The target is an acyl carrier-related protein from a peptide maturation system in Lachnospiraceae. Its binding site combines helical surface with neighboring loops and the C-terminal tail.

Target sequence: MEKEAIEKWIEEYIENTIHITVDKKISLLDPRNGMLPRDLLQLYFAVESYFGIKFEERNVIDERFDYLCNMVDAIQEKLKKIRTEINTYE

Starting nanobody: QVQLVEYGGGSVQAGGYLRLSCVASGSIYRIVVMGWYRQAPGKERELVASIDMFLRTDYADSVKGRFTISRDNAKNTVYLQMNSLKPEDTAVYYCAARVGGPVYKTYWGQGTQVTVSS

Computed backbone of the complex, before any changes:
């Protein structure tokens, strides 16, 4: 399933690059998860690069990336938009 | 740089079939979405079909049930099987690819003519 593949990639990135084991039931924004703000930014940019997506210019990321499942849903939404609107001229 | 080359265009009678292919080459980090667009004379370019890295697809309503897109990631190739062709499918068909990485870019092929005569 696409969502499972996206989720696995994110979990592996966090584990292998940020060196934190993710508990899906804890918010990515919760300090007890052990992620620093710079780690969250690194994850954000890695997701954009790997999935070839660009999130909206407004900074609503906190509400979309509060839990792993919400980040996965946001990625899936952007991939769907690209499939229907690849129309970036040049 | 990524280069896209289309193959398989041509002329066919209504009710016939054609298979298009598009091969991507060059500095390919990750092809996130590949697809086919078409442009008929006097009309804007429109999406025909697209397929992403997870093999999820989208089709224009006018081609659903008649066209099938598929992708071979090992060969960086996308295919469009066009069945039950109609004169209104006549257009130049363009391959497009969205590539991921530090620089997000969409690449376009040169186009291949498809002509369906009644």

All structures and binding outcomes here are predictions from computer models, with nothing measured. Numbering runs sequentially along each chain, without an antibody scheme. Mutations are always in the binder, and the parent is the best design so far.

## Round 1

Which binds more strongly, R56Y+G101S+Y104E or the parent?

Prediction: The parent. Its R56 forms a salt bridge with target E2, G101 makes a backbone hydrogen bond with target S49, and Y104 lies against target E48, G52 and K54. The variant has no reliable pose, and the three effects cannot be separated.

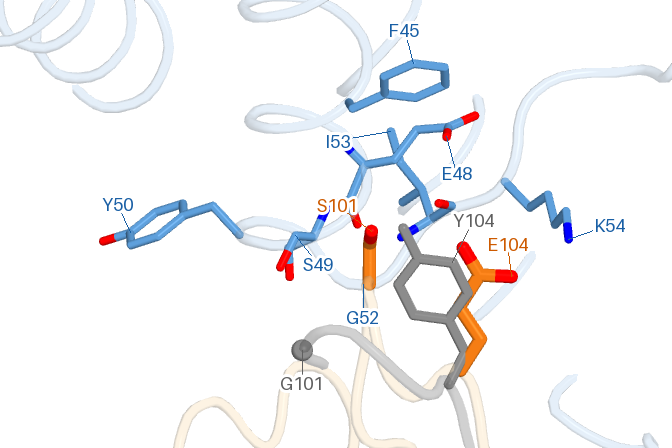
Y104E and G101S are overlaid on the parent's pose near target E48, S49 and K54, with old side chains gray, new ones orange and target residues blue. Here and below, any dashes link polar atoms that lie close in one sampled model; some don't hold up in repeat predictions, and the text doesn't count them.

## Round 2

Does D52Y damage the interface?

Prediction: Yes, binding likely suffers greatly. Binder D52 in CDR2 forms a salt bridge with target R83. Tyrosine removes the charge and adds bulk, either of which could explain why the model finds no convincing placement.

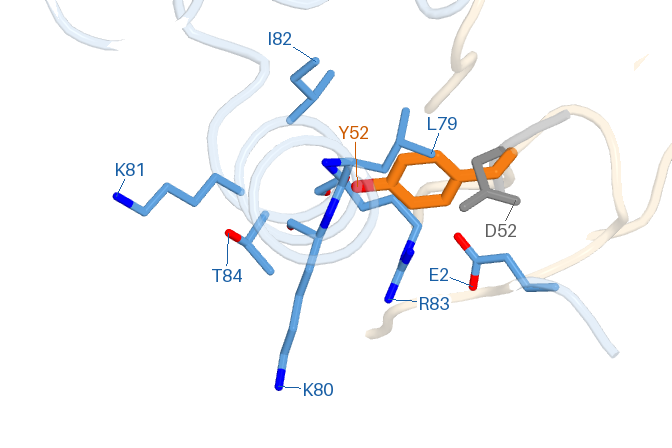
D52Y is overlaid on the parent's pose near target R83.

## Round 3

What is the binding verdict on V33A+R56E+T106V?

Prediction: Unfavorable, with weaker binding. Parent V33 rests against target I82, R83 and I86, and T106 also meets I86. The mutations alter this packing while reversing the charge beside target E2 and R83. With the pose uncertain, none can be singled out.

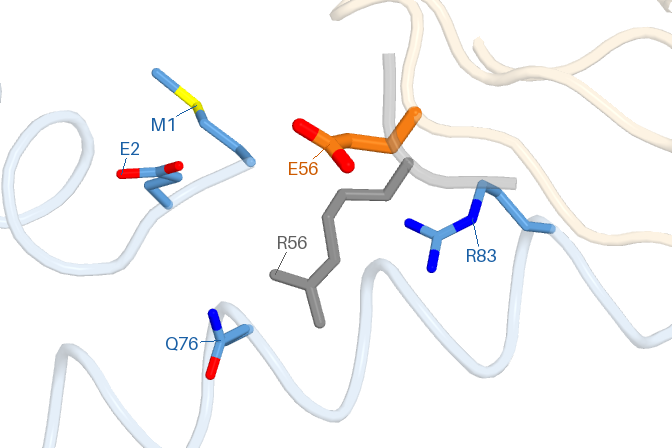
R56E is shown with target E2 and R83.

## Round 4

Does G101S improve, impair or maintain binding?

Prediction: It likely impairs binding. Binder G101 in CDR3 hydrogen-bonds to target S49, backbone to backbone. Glycine permits backbone angles that serine disfavors, so the loop may need it, though the variant gives no dependable structure to check.

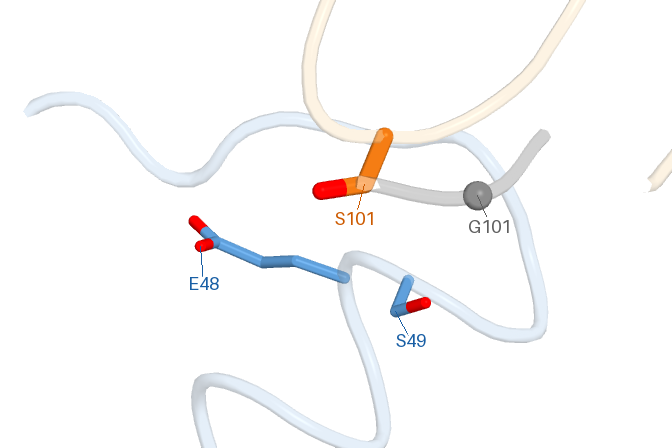
G101S is shown with target E48 and S49.

## Round 5

How does F54D rank against the parent?

Prediction: The parent binds far more strongly. Its F54 in CDR2 nestles against target E2, I6, F51 and L79, a mostly hydrophobic patch. The variant's placement is unresolved, but aspartate probably loses that packing and brings a negative charge near E2.

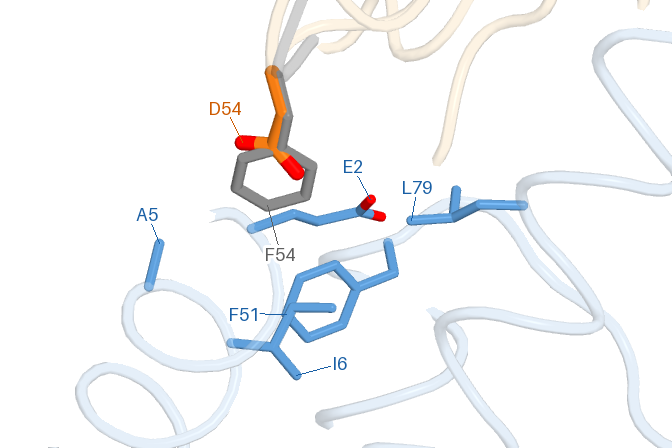
F54D is overlaid on the parent's pose among target E2, I6, F51 and L79.

## Round 6

Does S50K+F54L+G100T harm the interface?

Prediction: Yes, binding likely suffers badly. Parent S50 hydrogen-bonds to the backbone of target R83, while G100 only grazes the target. Lysine could crowd or repel R83, and leucine may fill the F54 patch less well. No trustworthy pose emerges to distinguish these possibilities.

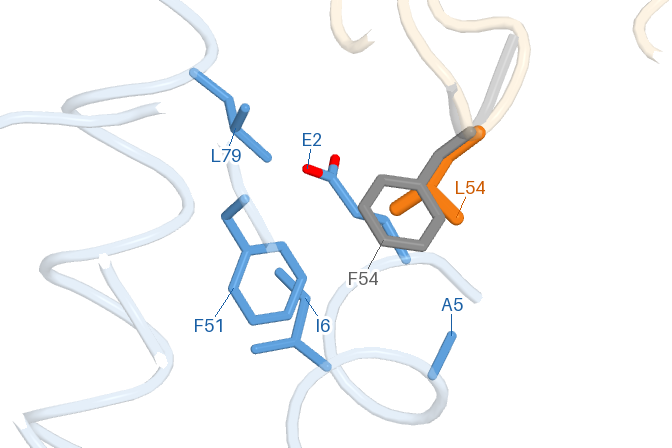
F54L is overlaid on the parent's pose near target I6, F51 and L79.

## Round 7

What is the verdict on M53R+R56E+V103Y?

Prediction: Indifferent, with no real change. The pose shifts, and binder R53 only brushes target Y50 and F51, where methionine packed. E56 gives up the salt bridge to target E2 but hydrogen-bonds to the M1 backbone, and Y103 hardly reaches target Y89. Gains and losses seem to cancel, and the parent stays.

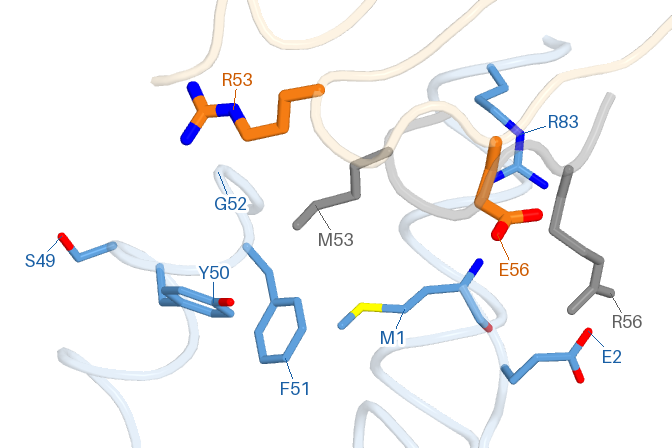
R56E and M53R are shown with target M1, E2, Y50, F51 and R83.

## Round 8

Is T106E expected to improve, impair or maintain binding?

Prediction: It likely impairs binding severely. Binder T106 in CDR3 leans on target I86. A longer, charged side chain probably suits this hydrophobic neighbor poorly, although the variant cannot be placed with confidence.

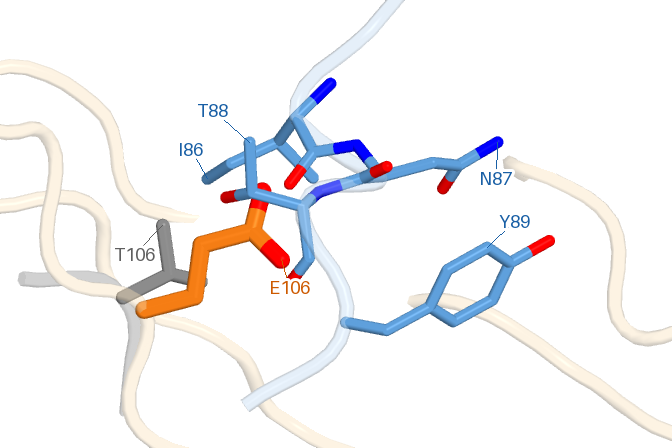
T106E is overlaid on the parent's pose near target I86 and N87.

## Round 9

Which is the stronger binder, S50L or the parent?

Prediction: The parent, by a wide margin. Leucine cannot replace the hydrogen bond from binder S50 to the target R83 backbone, and no reliable pose results. Together with the S50K variant, this suggests a need for a small polar residue.

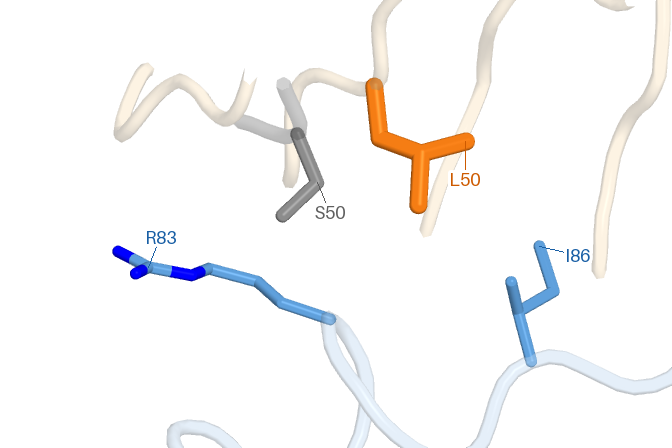
S50L is shown with target R83 and I86.

## Round 10

Does Y29N+V33A+T57K damage the interface?

Prediction: Yes, binding likely suffers greatly. Parent Y29 only skims target S49 and Y50, and T57 skims R83. Lost V33 packing on target I82 and I86 is a plausible cause, as is a new positive charge near R83, but the variant's structure is too uncertain to say.

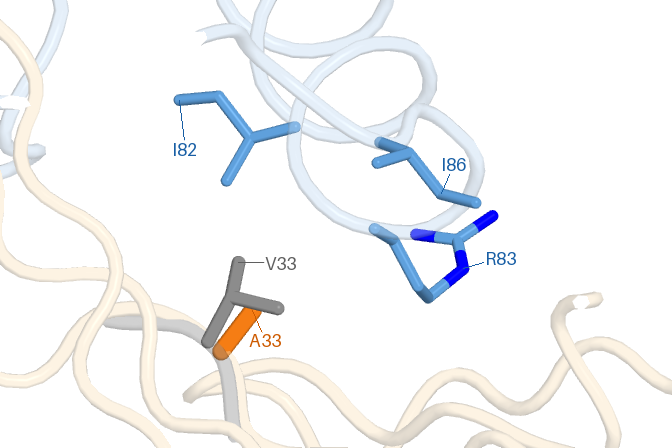
V33A is shown with target I82, R83 and I86.

## Round 11

What is the binding verdict on F54W+D58Y+A97N?

Prediction: Unfavorable, with much weaker binding. Parent D58 forms a salt bridge with target R83, which tyrosine cannot keep, and tryptophan may overfill the F54 patch. A97 has only a glancing contact with target I86. Without a settled pose, the cause stays open.

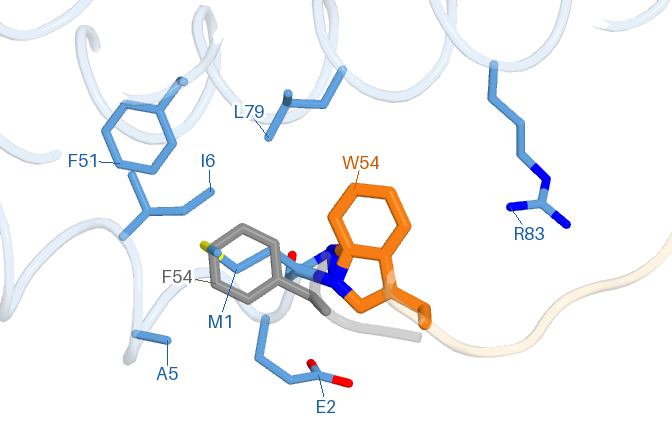
F54W is shown with target I6, F51 and L79.

## Round 12

Does R98N+G100K+T106I improve, impair or maintain binding?

Prediction: It likely impairs binding heavily. Parent R98 lies along target I82 and I86, which the shorter asparagine may not reach. The other mutations add bulk to CDR3, one beside I86. The model cannot place this variant reliably or separate the effects.

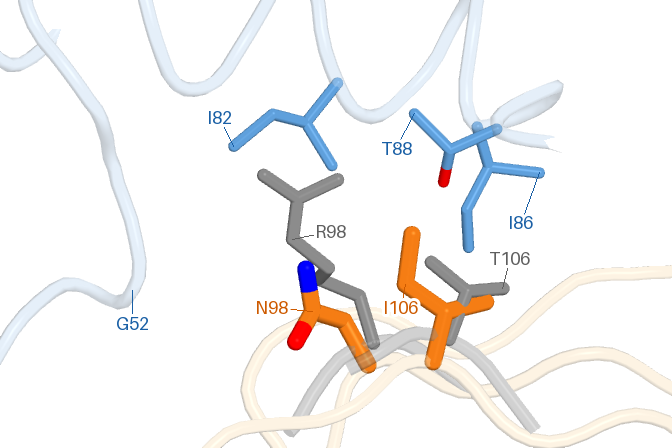
R98N and T106I are overlaid on the parent's pose near target I82 and I86.

## Round 13

How does R30L+R56D+Y104K rank against the parent?

Prediction: The parent binds far more strongly. Its R30 packs against target Y50, R56 pairs with E2, and Y104 covers E48, G52 and K54. Lysine beside target K54 could be repelled, but no credible pose is found, and no single mutation can be blamed.

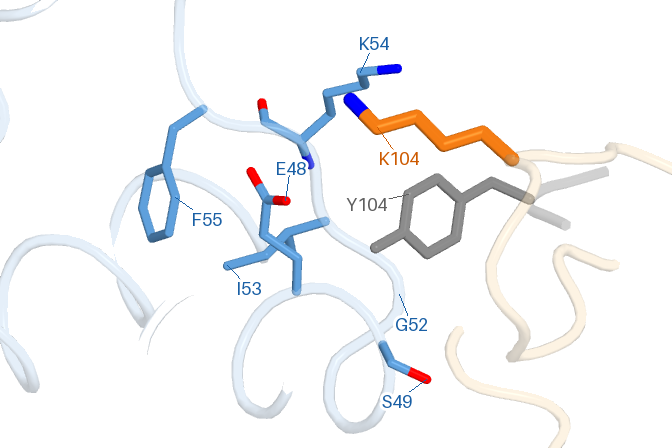
Y104K is overlaid on the parent's pose near target E48, G52 and K54.

## Round 14

Does R56D alone harm the interface?

Prediction: No, it likely benefits binding. Binder R56 paired with target E2 but sat close to the positive R83. D56 still packs against R83, and removing that repulsion may outweigh its own unfavorable closeness to E2. Binder Y104 gains a hydrogen bond to the target Y89 backbone, while D58 loses its salt bridge with R83.

This result suggests that round 13 suffered from the accompanying mutations. R56D is carried forward in the new parent.

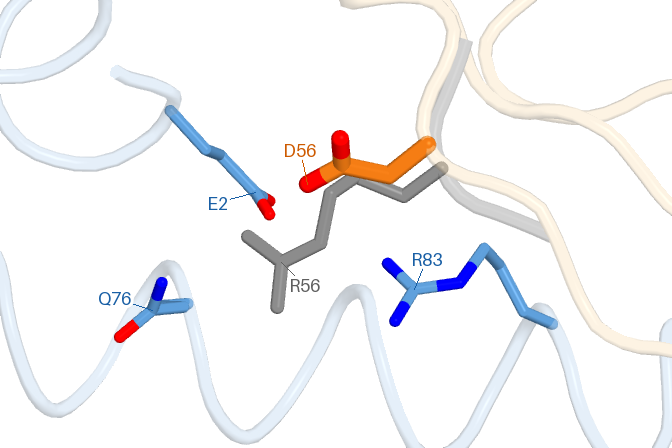
R56D is shown with target E2, Q76 and R83.

## Round 15

What is the verdict on Y29F+F54Y+V99A?

Prediction: Unfavorable, with much weaker binding and no dependable pose. Parent Y29 and V99 make little or no target contact, whereas F54 sits against target A5, I6, F51 and L79. Burying a hydroxyl there may be costly, though effects on loop shape are also possible.

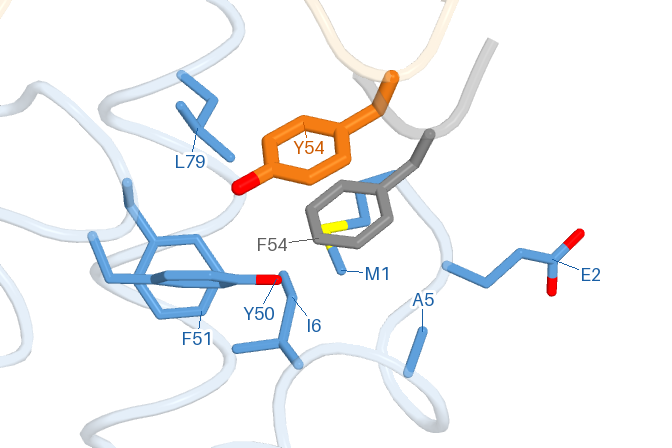
F54Y is shown with target A5, I6, F51 and L79.

## Round 16

Is L55G+D56E+V103P expected to improve, impair or maintain binding?

Prediction: It likely maintains binding. Binder E56 keeps the negative charge and the packing on target R83, and D58 regains its salt bridge. Positions 55 and 103 make no lasting contact before or after. Either acid seems acceptable at 56, and the parent is retained.

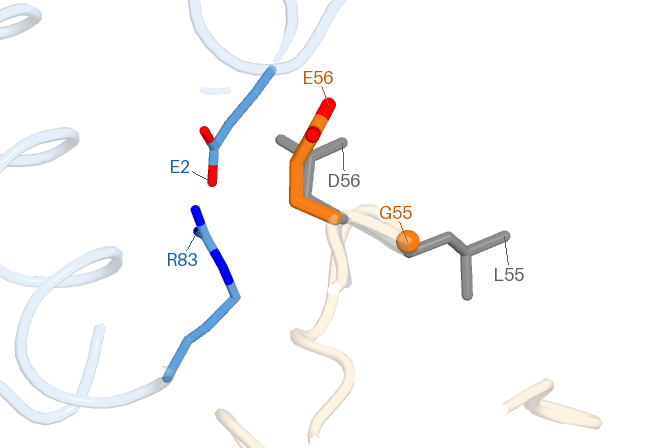
D56E and L55G are shown with target E2 and R83.

## Round 17

Which binds more strongly, V32S+L55G+V103Y or the parent?

Prediction: The variant appears stronger. Binder S32 in CDR1 keeps valine's packing on target F51 and adds a hydrogen bond to its backbone. G55 and Y103 make no steady contact, but the D58 salt bridge with target R83 returns. The new hydrogen bond may help, although V32S is never tested alone. All three mutations enter the parent.

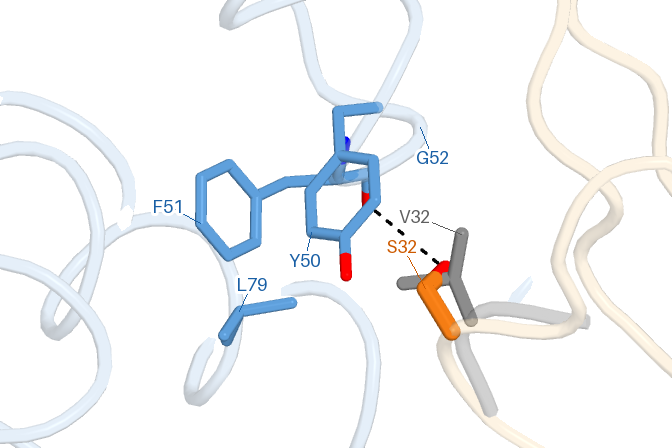
V32S is shown with target Y50 and F51.

## Round 18

Does M53Q+K105R+T106G damage the interface?

Prediction: No, it likely benefits binding. The mutated positions actually lose contacts: binder Q53 only brushes target Y50 and F51, R105 has no steady partner, and G106 gives up threonine's hydrogen bonds to target I86 and E90.

The pose shifts, however, with binder R30 hydrogen-bonding to the backbone of target S49 and Y50, and V33 regaining I86. The benefit may come from this reseating, but the contacts do not identify a responsible mutation. All three are carried forward.

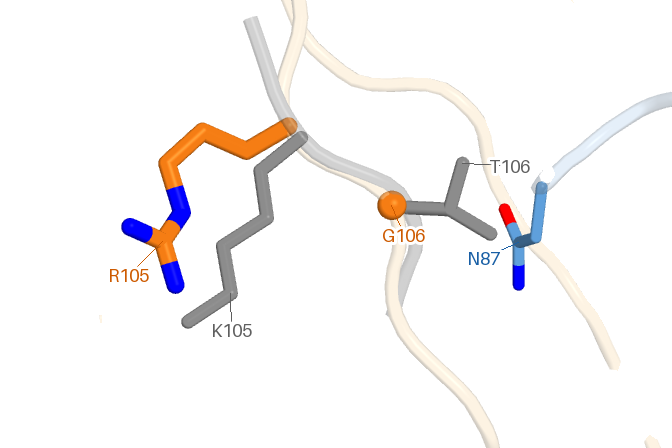
T106G and K105R are shown near target N87, with the old binder overlaid on the new pose.

## Round 19

What is the binding verdict on A96L?

Prediction: Unfavorable, with weaker binding. Binder A96 packs against target I86, whereas leucine only grazes E85 and T88. Binder V33 and L47 also lose I86, and Y37 loses its hydrogen bond to that residue's backbone. The larger side chain probably displaces I86 from its seat, and the parent stays.

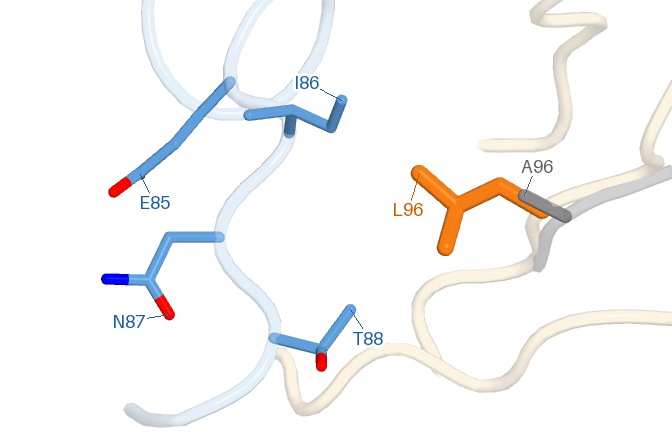
A96L is shown with target E85, I86, N87 and T88.

## The best design

The round 18 design, V32S+M53Q+L55G+R56D+V103Y+K105R+T106G, is predicted to bind far better than the start, with moderate confidence in its modeled interface.

Final sequence: QVQLVEYGGGSVQAGGYLRLSCVASGSIYRISVMGWYRQAPGKERELVASIDQFGDTDYADSVKGRFTISRDNAKNTVYLQMNSLKPEDTAVYYCAARVGGPYYRGYWGQGTQVTVSS

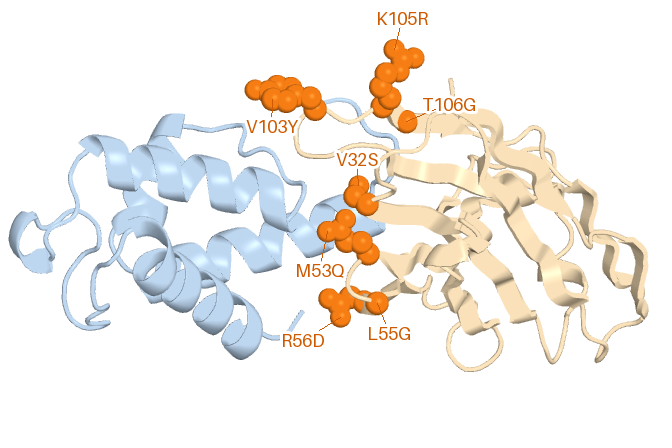
The final complex shows the target in pale blue, the binder in pale orange and the changed side chains as orange spheres.

## What the target wants

The predictions favor acidic residues around target R83. Binder D52, D56 and D58 all form salt bridges with it in the final model, and D58 also pairs with target K80. Small, polar S50 bonds to the R83 backbone. Bulky replacements at 50 or 52 fare poorly.

Two hydrophobic contacts also carry the interface. Binder F54 rests against target M1, Y50, F51 and L79, and every variant replacing it is predicted to bind far worse, though only aspartate is tested alone. Target I86 sits among binder V33, Y37, L47 and A96, with Y37 and R98 bonding to its backbone.

At the edges, binder R30 bonds to the backbone of target S49 and Y50, and Y103 meets target K54. The models favor keeping phenylalanine at 54, glycine at 101 and a small residue at 96, and avoiding glutamate at 106, beside target I86.